The surface covered by this nanobody lay on a bacterial DUF3630 family protein and consisted mainly of a helix bearing aromatic and charged residues, the loop after it, and part of the next helix.

Target sequence: MKPSNRLEIDTLDNEWRDKDSVMLHACFQILKDCVNKERLLDGYTDWESDEKHRNAKAEIEFLYHWWISYSKPAEADFDNYELENEMLVRLINVRWALWT

Starting nanobody: QVQLVESGGGLVQPGGSLRLSCVASGFTFNDNTATAMGWFRQAPGKEREGLSRIFTYGEPVTSYSDSVKGRFTISRDNAKNTVYLQMNSLKPEDTAVYYCARLSIGVDSRDEDNYWGQGTQVTVSS

Predicted complex (target, then binder):
Amino acid sequence: MKPSNRLEIDTLDNEWRDKDSVMLHACFQILKDCVNKERLLDGYTDWESDEKHRNAKAEIEFLYHWWISYSKPAEADFDNYELENEMLVRLINVRWALWT
Amino acid sequence: QVQLVESGGGLVQPGGSLRLSCVASGFTFNDNTATAMGWFRQAPGKEREGLSRIFTYGEPVTSYSDSVKGRFTISRDNAKNTVYLQMNSLKPEDTAVYYCARLSIGVDSRDEDNYWGQGTQVTVSS
């Protein structure tokens, strides 16, 4: 995969969305692309080098799997804005590790 | 094959408590297929209502509908492949058939695409 700064959000269609929703989906799309397209977890980083890196790997894996499950459709009864914000903060706290 | 079996329903007085269990087979919680388990209910003449959801990978992240928040608690025991719903402060309007579900993975998933148990009756009457 050649490096690209273009973001394609595969959990949204091309219809208009309020930007709080677009922000959520865009941020987690970046995580998905890091893991899937750029092989973040199988790349150059030595995730076992110290506790900080081991914890970051675990957090990235958790956030990735959470998003895959959470971003599935139309169970609007379970949408949770506070949880979404919590997960966004956790993503911000691990963004230092999102490089390949 | 995926199979979900609910138990623990019954007749209870208003203000009482019940604990529902859902034993899953045909898949394992906390595997690579990232899933959520949920509790739903359907009263006669009403649409099926989502009550609670629990994430099965890693941390047990939970969600609740407003109608049950603060009264119901979802939990899981991965070693037993079981999800629970602790229902406190029960009201007559909680009377329904309660269903456990494995929530579908996919962009076009709907409630009917979930894997469902057979349901357990909960009746709250004075």

Residues were numbered sequentially along each chain, without an antibody scheme. Initially, binder CDR2 lay against target Phe62, His65, Trp66 and Ser69, CDR1 touched target His65, and CDR3 approached target Lys72 and Glu75. Each variant was made from, and compared with, the best design so far, termed the reference. However plausible, all structures and binding effects were computed, not measured.

For the binder carrying D108G and R110K, predicted association with the target was disfavored relative to the reference. Neither CDR3 residue had held a steady target contact, and the variant could not be placed reliably, so the contacts left the loss unexplained.

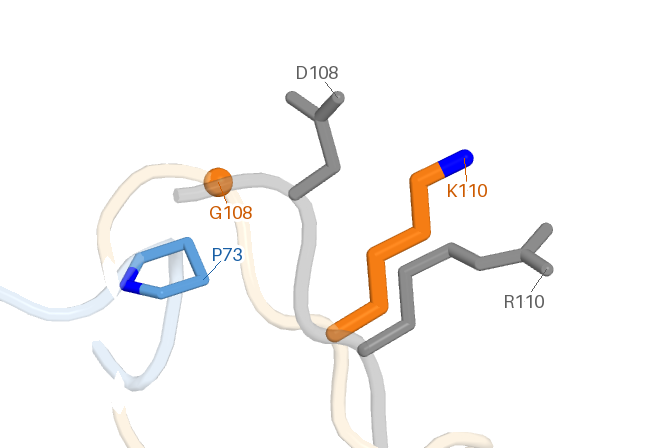
D108G and R110K are overlaid on the earlier pose near target Pro73, with old side chains gray, new ones orange and target residues blue. Here and below, any dashes link polar atoms that lie close in one sampled model; some don't hold up in repeat predictions, and the text doesn't count them.

In the model, G58R appeared to leave the binder better at binding, and this variant became the reference. The CDR2 glycine had made no lasting contact, whereas arginine formed a salt bridge with target Glu61 and a hydrogen bond to the backbone of target Ala58. Its long, positive side chain plausibly suited this acidic stretch of helix. The pose also shifted, and binder Arg48 paired with target Glu75.

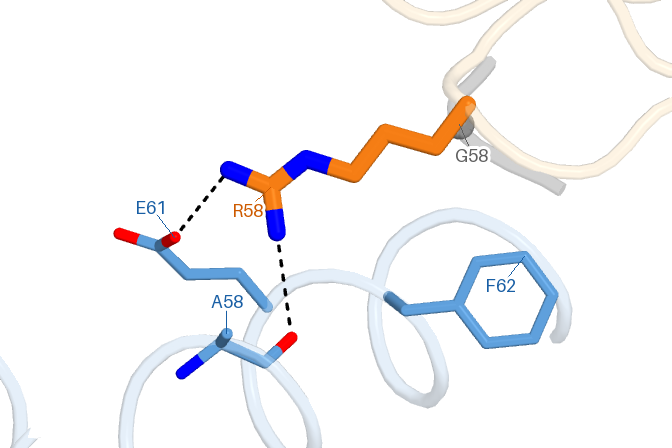
G58R is shown with target Ala58, Glu61 and Phe62.

The computed effect of S104I on binding was strongly unfavorable. The CDR3 serine had only grazed target Lys72, and no dependable pose emerged with isoleucine. A branched, nonpolar side chain may have disturbed the shape of the loop.

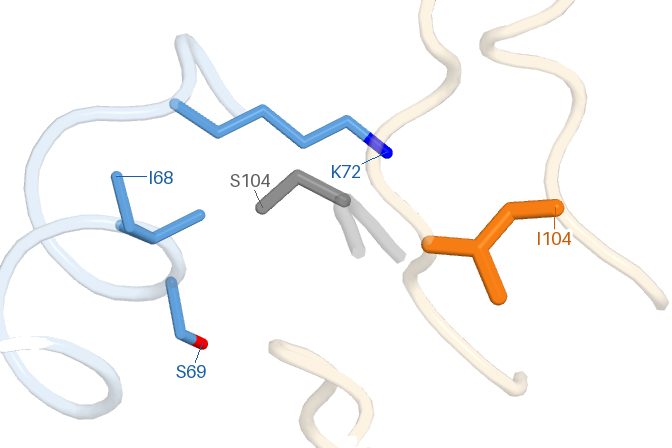
S104I is shown with target Ile68, Ser69 and Lys72.

D108S was predicted to render the binder less potent. The CDR3 aspartate had brushed target Lys72, serine made no persistent contact, and the salt bridge between binder Arg48 and target Glu75 disappeared. Since both variants lacking Asp108 fared worse, its negative charge may have helped to position the loop near the lysine.

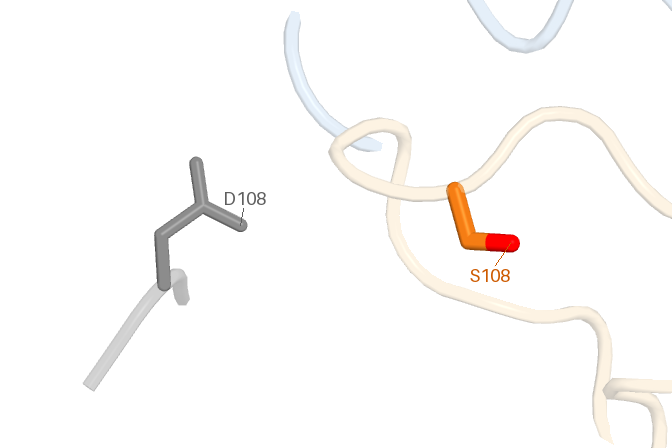
D108S is shown with the old binder laid onto the new pose and no target residue close enough to draw.

Together, F55W and E59Y greatly weakened modelled binding. In CDR2, Phe55 had rested against target Phe62, His65, Trp66 and Ser69, while binder Glu59 had touched target Phe62 and formed a salt bridge with target Arg90. The variant's placement was uncertain. Crowding by the larger indole ring or loss of the charge pair could each have been responsible.

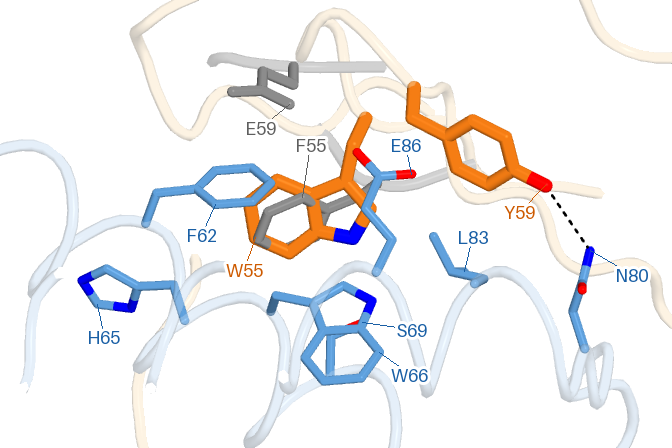
F55W and E59Y are shown with target Phe62, His65, Trp66, Ser69 and Leu83.

Where Y57F and R58G were made, predicted affinity fell sharply. Binder Tyr57 had lain against target Phe62 and His65, and binder Arg58 had engaged target Ala58 and Glu61. No trustworthy pose remained. Reversing the earlier arginine gain was the likelier cause, although this pair alone could not establish that.

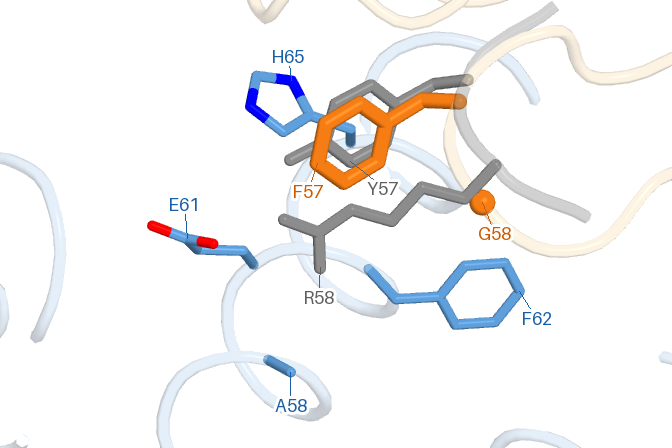
Y57F and R58G are shown with target Ala58, Glu61, Phe62 and His65.

With A36N, computed association was favored over the reference, and the mutation was retained. The CDR1 alanine had scarcely reached target Ser69, whereas the longer, polar asparagine formed a hydrogen bond with it. Binder Tyr57 also gained contact with target Glu61, and binder Ser65 with target Phe78. These gains apparently outweighed the loss of binder Phe55's contact with target Phe62 and of binder Arg58's bond to the target backbone.

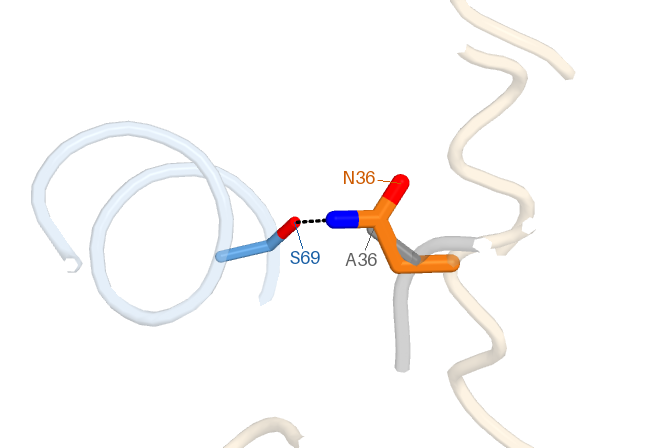
A36N is shown with target Ser69.

In the model, Y57F alone left the binder no better or worse at binding, and it was not adopted. Either ring lay against target Glu61, Phe62 and His65, suggesting that the tyrosine hydroxyl contributed little. This also pointed to R58G as the costly member of the earlier pair.

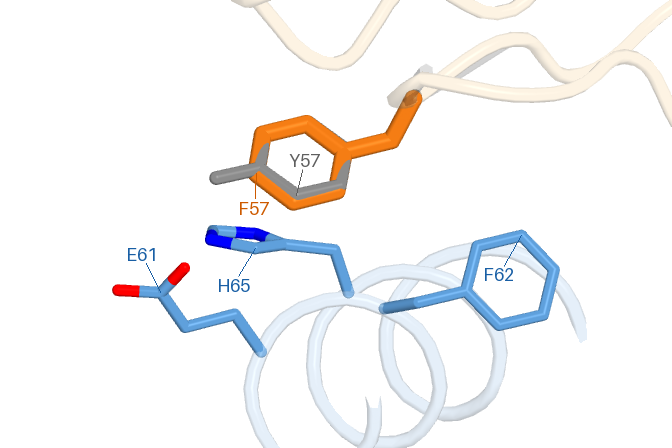
Y57F is shown with target Glu61, Phe62 and His65.

The predicted effect of Y57F combined with P60T was favorable, and both entered the reference. The ring kept its partners, and neither proline nor threonine at binder position 60 held a steady contact. Because Y57F alone had been neutral, the gain presumably depended on P60T, perhaps through a freer CDR2 backbone. The contacts offered no explanation: binder Glu59 approached the like-charged target Glu59, and binder Ile105 left target Ser69.

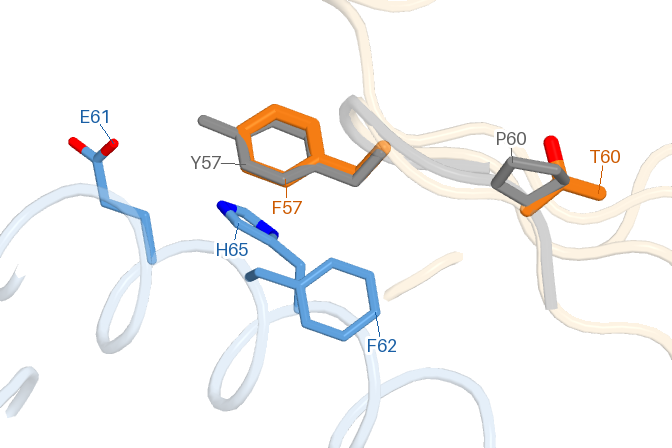
Y57F and P60T are shown with target Glu61, Phe62 and His65.

R58P rendered the binder far less potent in the prediction. The salt bridge to target Glu61 vanished without replacement, and binder Phe57 lost contact with target Phe62, although binder Phe40 reached target Phe78. Besides removing the charge, proline may have constrained the backbone beside the aromatic ring.

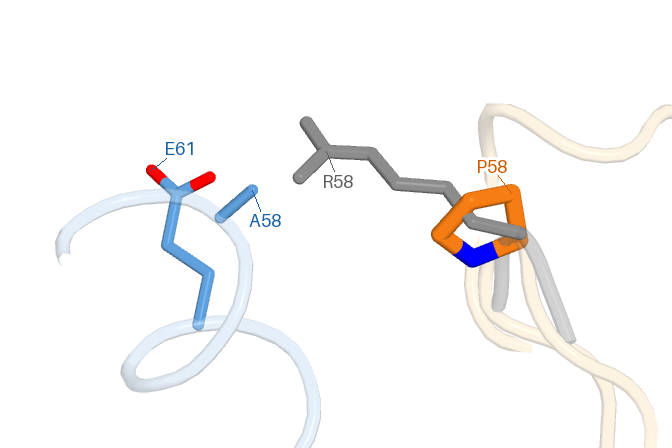
R58P is shown with target Ala58 and Glu61.

G106T strengthened computed binding and was carried forward. The CDR3 glycine had only skimmed target Ile68. With threonine, a backbone hydrogen bond formed to target Lys72, and the neighboring binder Val107 settled against Ile68. Threonine, being less flexible than glycine, may have held the loop in a shape suited to these contacts.

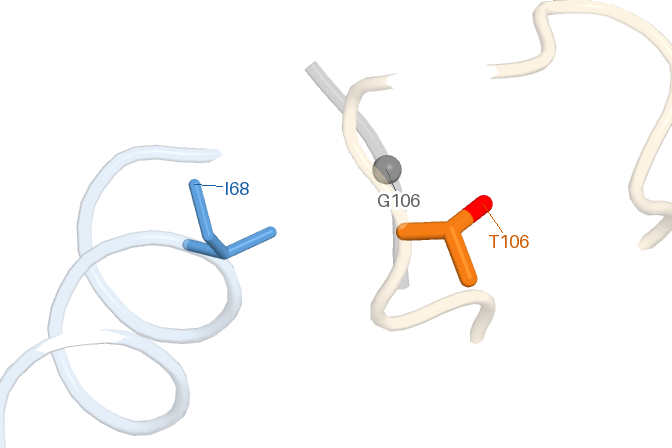
G106T is shown with target Ile68.

Where F57T was made, modelled affinity dropped steeply. The binder's ring had spanned target Glu61, Phe62 and His65, but threonine hardly reached Phe62. Binder Arg58 also lost its salt bridge to Glu61, and new contact between binder Val61 and target Phe62 did not compensate. The ring thus seemed both to cover the helix and to support the adjacent arginine.

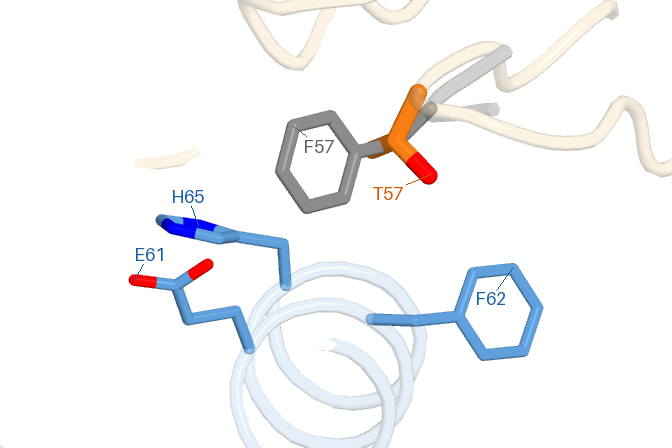
F57T is shown with target Glu61, Phe62 and His65.

For the binder carrying F55L, predicted association was strongly disfavored. Leucine retained target Trp66 and Ser69 but lost Phe62 and His65, while binder Val61 and Val107 picked up target Phe62 and Lys32, respectively. Hydrophobicity alone appeared insufficient where a broad, flat ring had bridged the target's aromatic side chains.

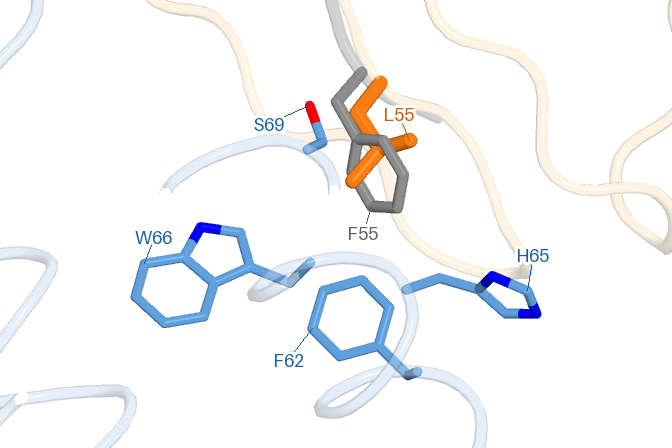
F55L is shown with target Phe62, His65, Trp66 and Ser69.

In the model, F57Y, V61I and T106G together left the binder worse at binding. Tyrosine kept the ring's contacts, and isoleucine added target Phe62 and Met87 to valine's partners, Trp66 and Leu83. However, glycine gave up the backbone bond to target Lys72, binder Gly50 lost its backbone bond with target Glu75, and binder Phe55 parted from Phe62. The wider nonpolar contact apparently failed to offset these losses, though no single mutation could be blamed.

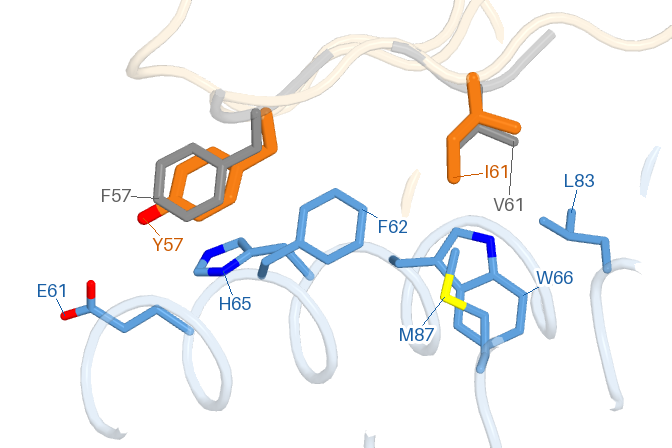
V61I and F57Y are shown with target Glu61, Phe62, His65, Trp66, Leu83 and Met87.

The computed effect of R58S was unfavorable. Short and uncharged, serine made only glancing contact with target Phe62 and could not replace the salt bridge to target Glu61. The bond between binder Gly50 and target Glu75 was again lost, although binder Val107 reached target Lys32. As with glycine and proline, the result argued for a long, positive side chain here.

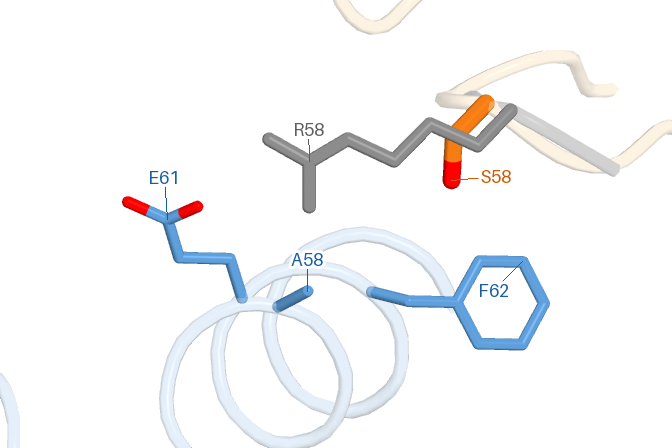
R58S is shown with target Ala58, Glu61 and Phe62.

E59D, V61F and S104K were jointly predicted to render the binder much less potent. Binder Glu59 had paired with target Arg90, Val61 had nestled against target Trp66 and Leu83, and Ser104 had lain at the edge of target Lys72. The variant had no reliable pose. A shortened acid, an oversized ring and a positive charge near the target lysine were all possible causes.

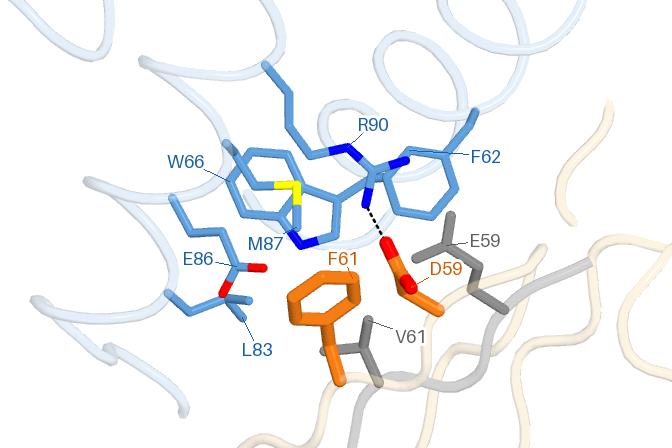
V61F and E59D are shown with target Phe62, Trp66, Leu83, Glu86, Met87 and Arg90.

F55H with F57Y greatly weakened predicted binding. The two binder phenylalanines had shared target Phe62 and His65, and the variant could not be positioned with confidence. Since tyrosine and phenylalanine had earlier been interchangeable at position 57, suspicion fell on the smaller, more polar histidine at position 55.

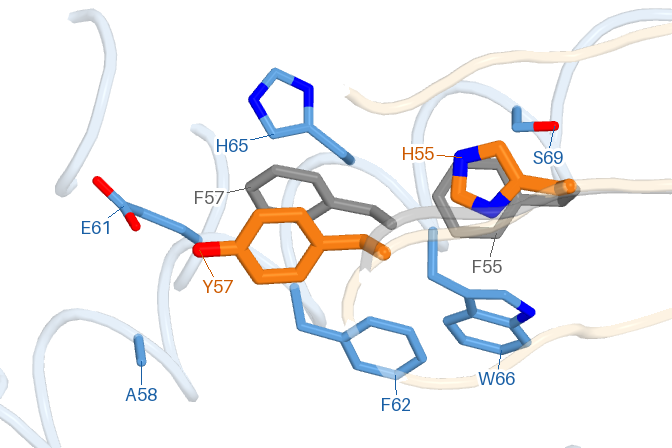
F55H and F57Y are overlaid on the earlier pose with target Glu61, Phe62, His65, Trp66 and Ser69.

Where T33I, A34P and S109Y were made, computed affinity climbed, and all three were kept. In CDR1, position 33 still lacked a steady contact, and proline touched target His65 as alanine had. In CDR3, tyrosine reached target Asp10, Thr11 and Pro73, where serine had held no partner. Binder Thr106 added a hydrogen bond to target Lys72, and binder Val107 met target Lys32 through packing and a backbone hydrogen bond. The broader CDR3 footprint was a plausible explanation, but the mutations were not tested separately.

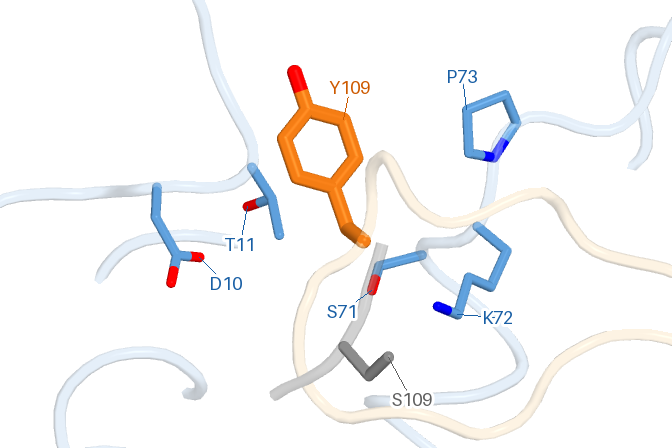
S109Y is shown with target Asp10, Thr11, Ser71, Lys72 and Pro73, the old binder laid onto the new pose.

For the binder carrying R53W, modelled association was heavily disfavored relative to the reference. Tryptophan kept the CDR2 arginine's contact with target Phe78 and added target Tyr70, but the hydrogen bonds from binder Gly50 to target Glu75 and from binder Thr106 to target Lys72 disappeared. The bulky ring may have displaced the target loop from these partners.

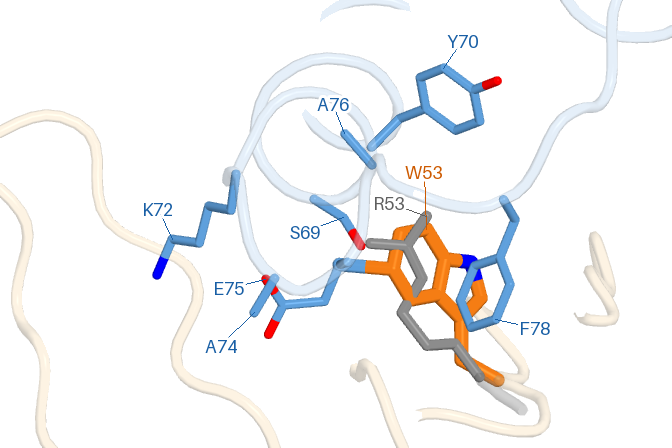
R53W is shown with target Tyr70, Lys72, Glu75 and Phe78.

The best design therefore carried T33I, A34P, A36N, Y57F, G58R, P60T, G106T and S109Y. It was predicted to bind far better than the starting nanobody, and its interface was modelled with confidence.

Final sequence: QVQLVESGGGLVQPGGSLRLSCVASGFTFNDNIPTNMGWFRQAPGKEREGLSRIFTFRETVTSYSDSVKGRFTISRDNAKNTVYLQMNSLKPEDTAVYYCARLSITVDYRDEDNYWGQGTQVTVSS

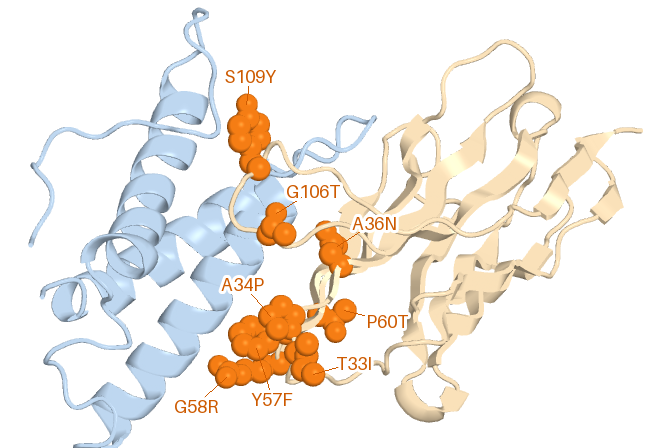
The final complex is shown with the target pale blue, the binder pale orange and the side chains that differ from the start as orange spheres.

Overall, the predictions favored a binder that covered target Phe62 and His65 with two aromatic rings: phenylalanine at position 55, and phenylalanine or tyrosine at 57. Complementary charges flanked this core, with binder Arg58 facing target Glu61 and binder Glu59, never changed alone, facing target Arg90. Asparagine was preferred to alanine at binder position 36, beside target Ser69, and threonine to proline at 60, at least alongside Phe57. In CDR3, the predictions favored Thr106 and Asp108 near target Lys72 and, less certainly, Tyr109 against target Pro73. They disfavored replacing either core ring with a smaller side chain, removing Arg58, enlarging Ser104 or placing tryptophan at 53. Added bulk brought no predicted benefit when the hydrogen bonds to target Lys72 and Glu75 were lost along with it.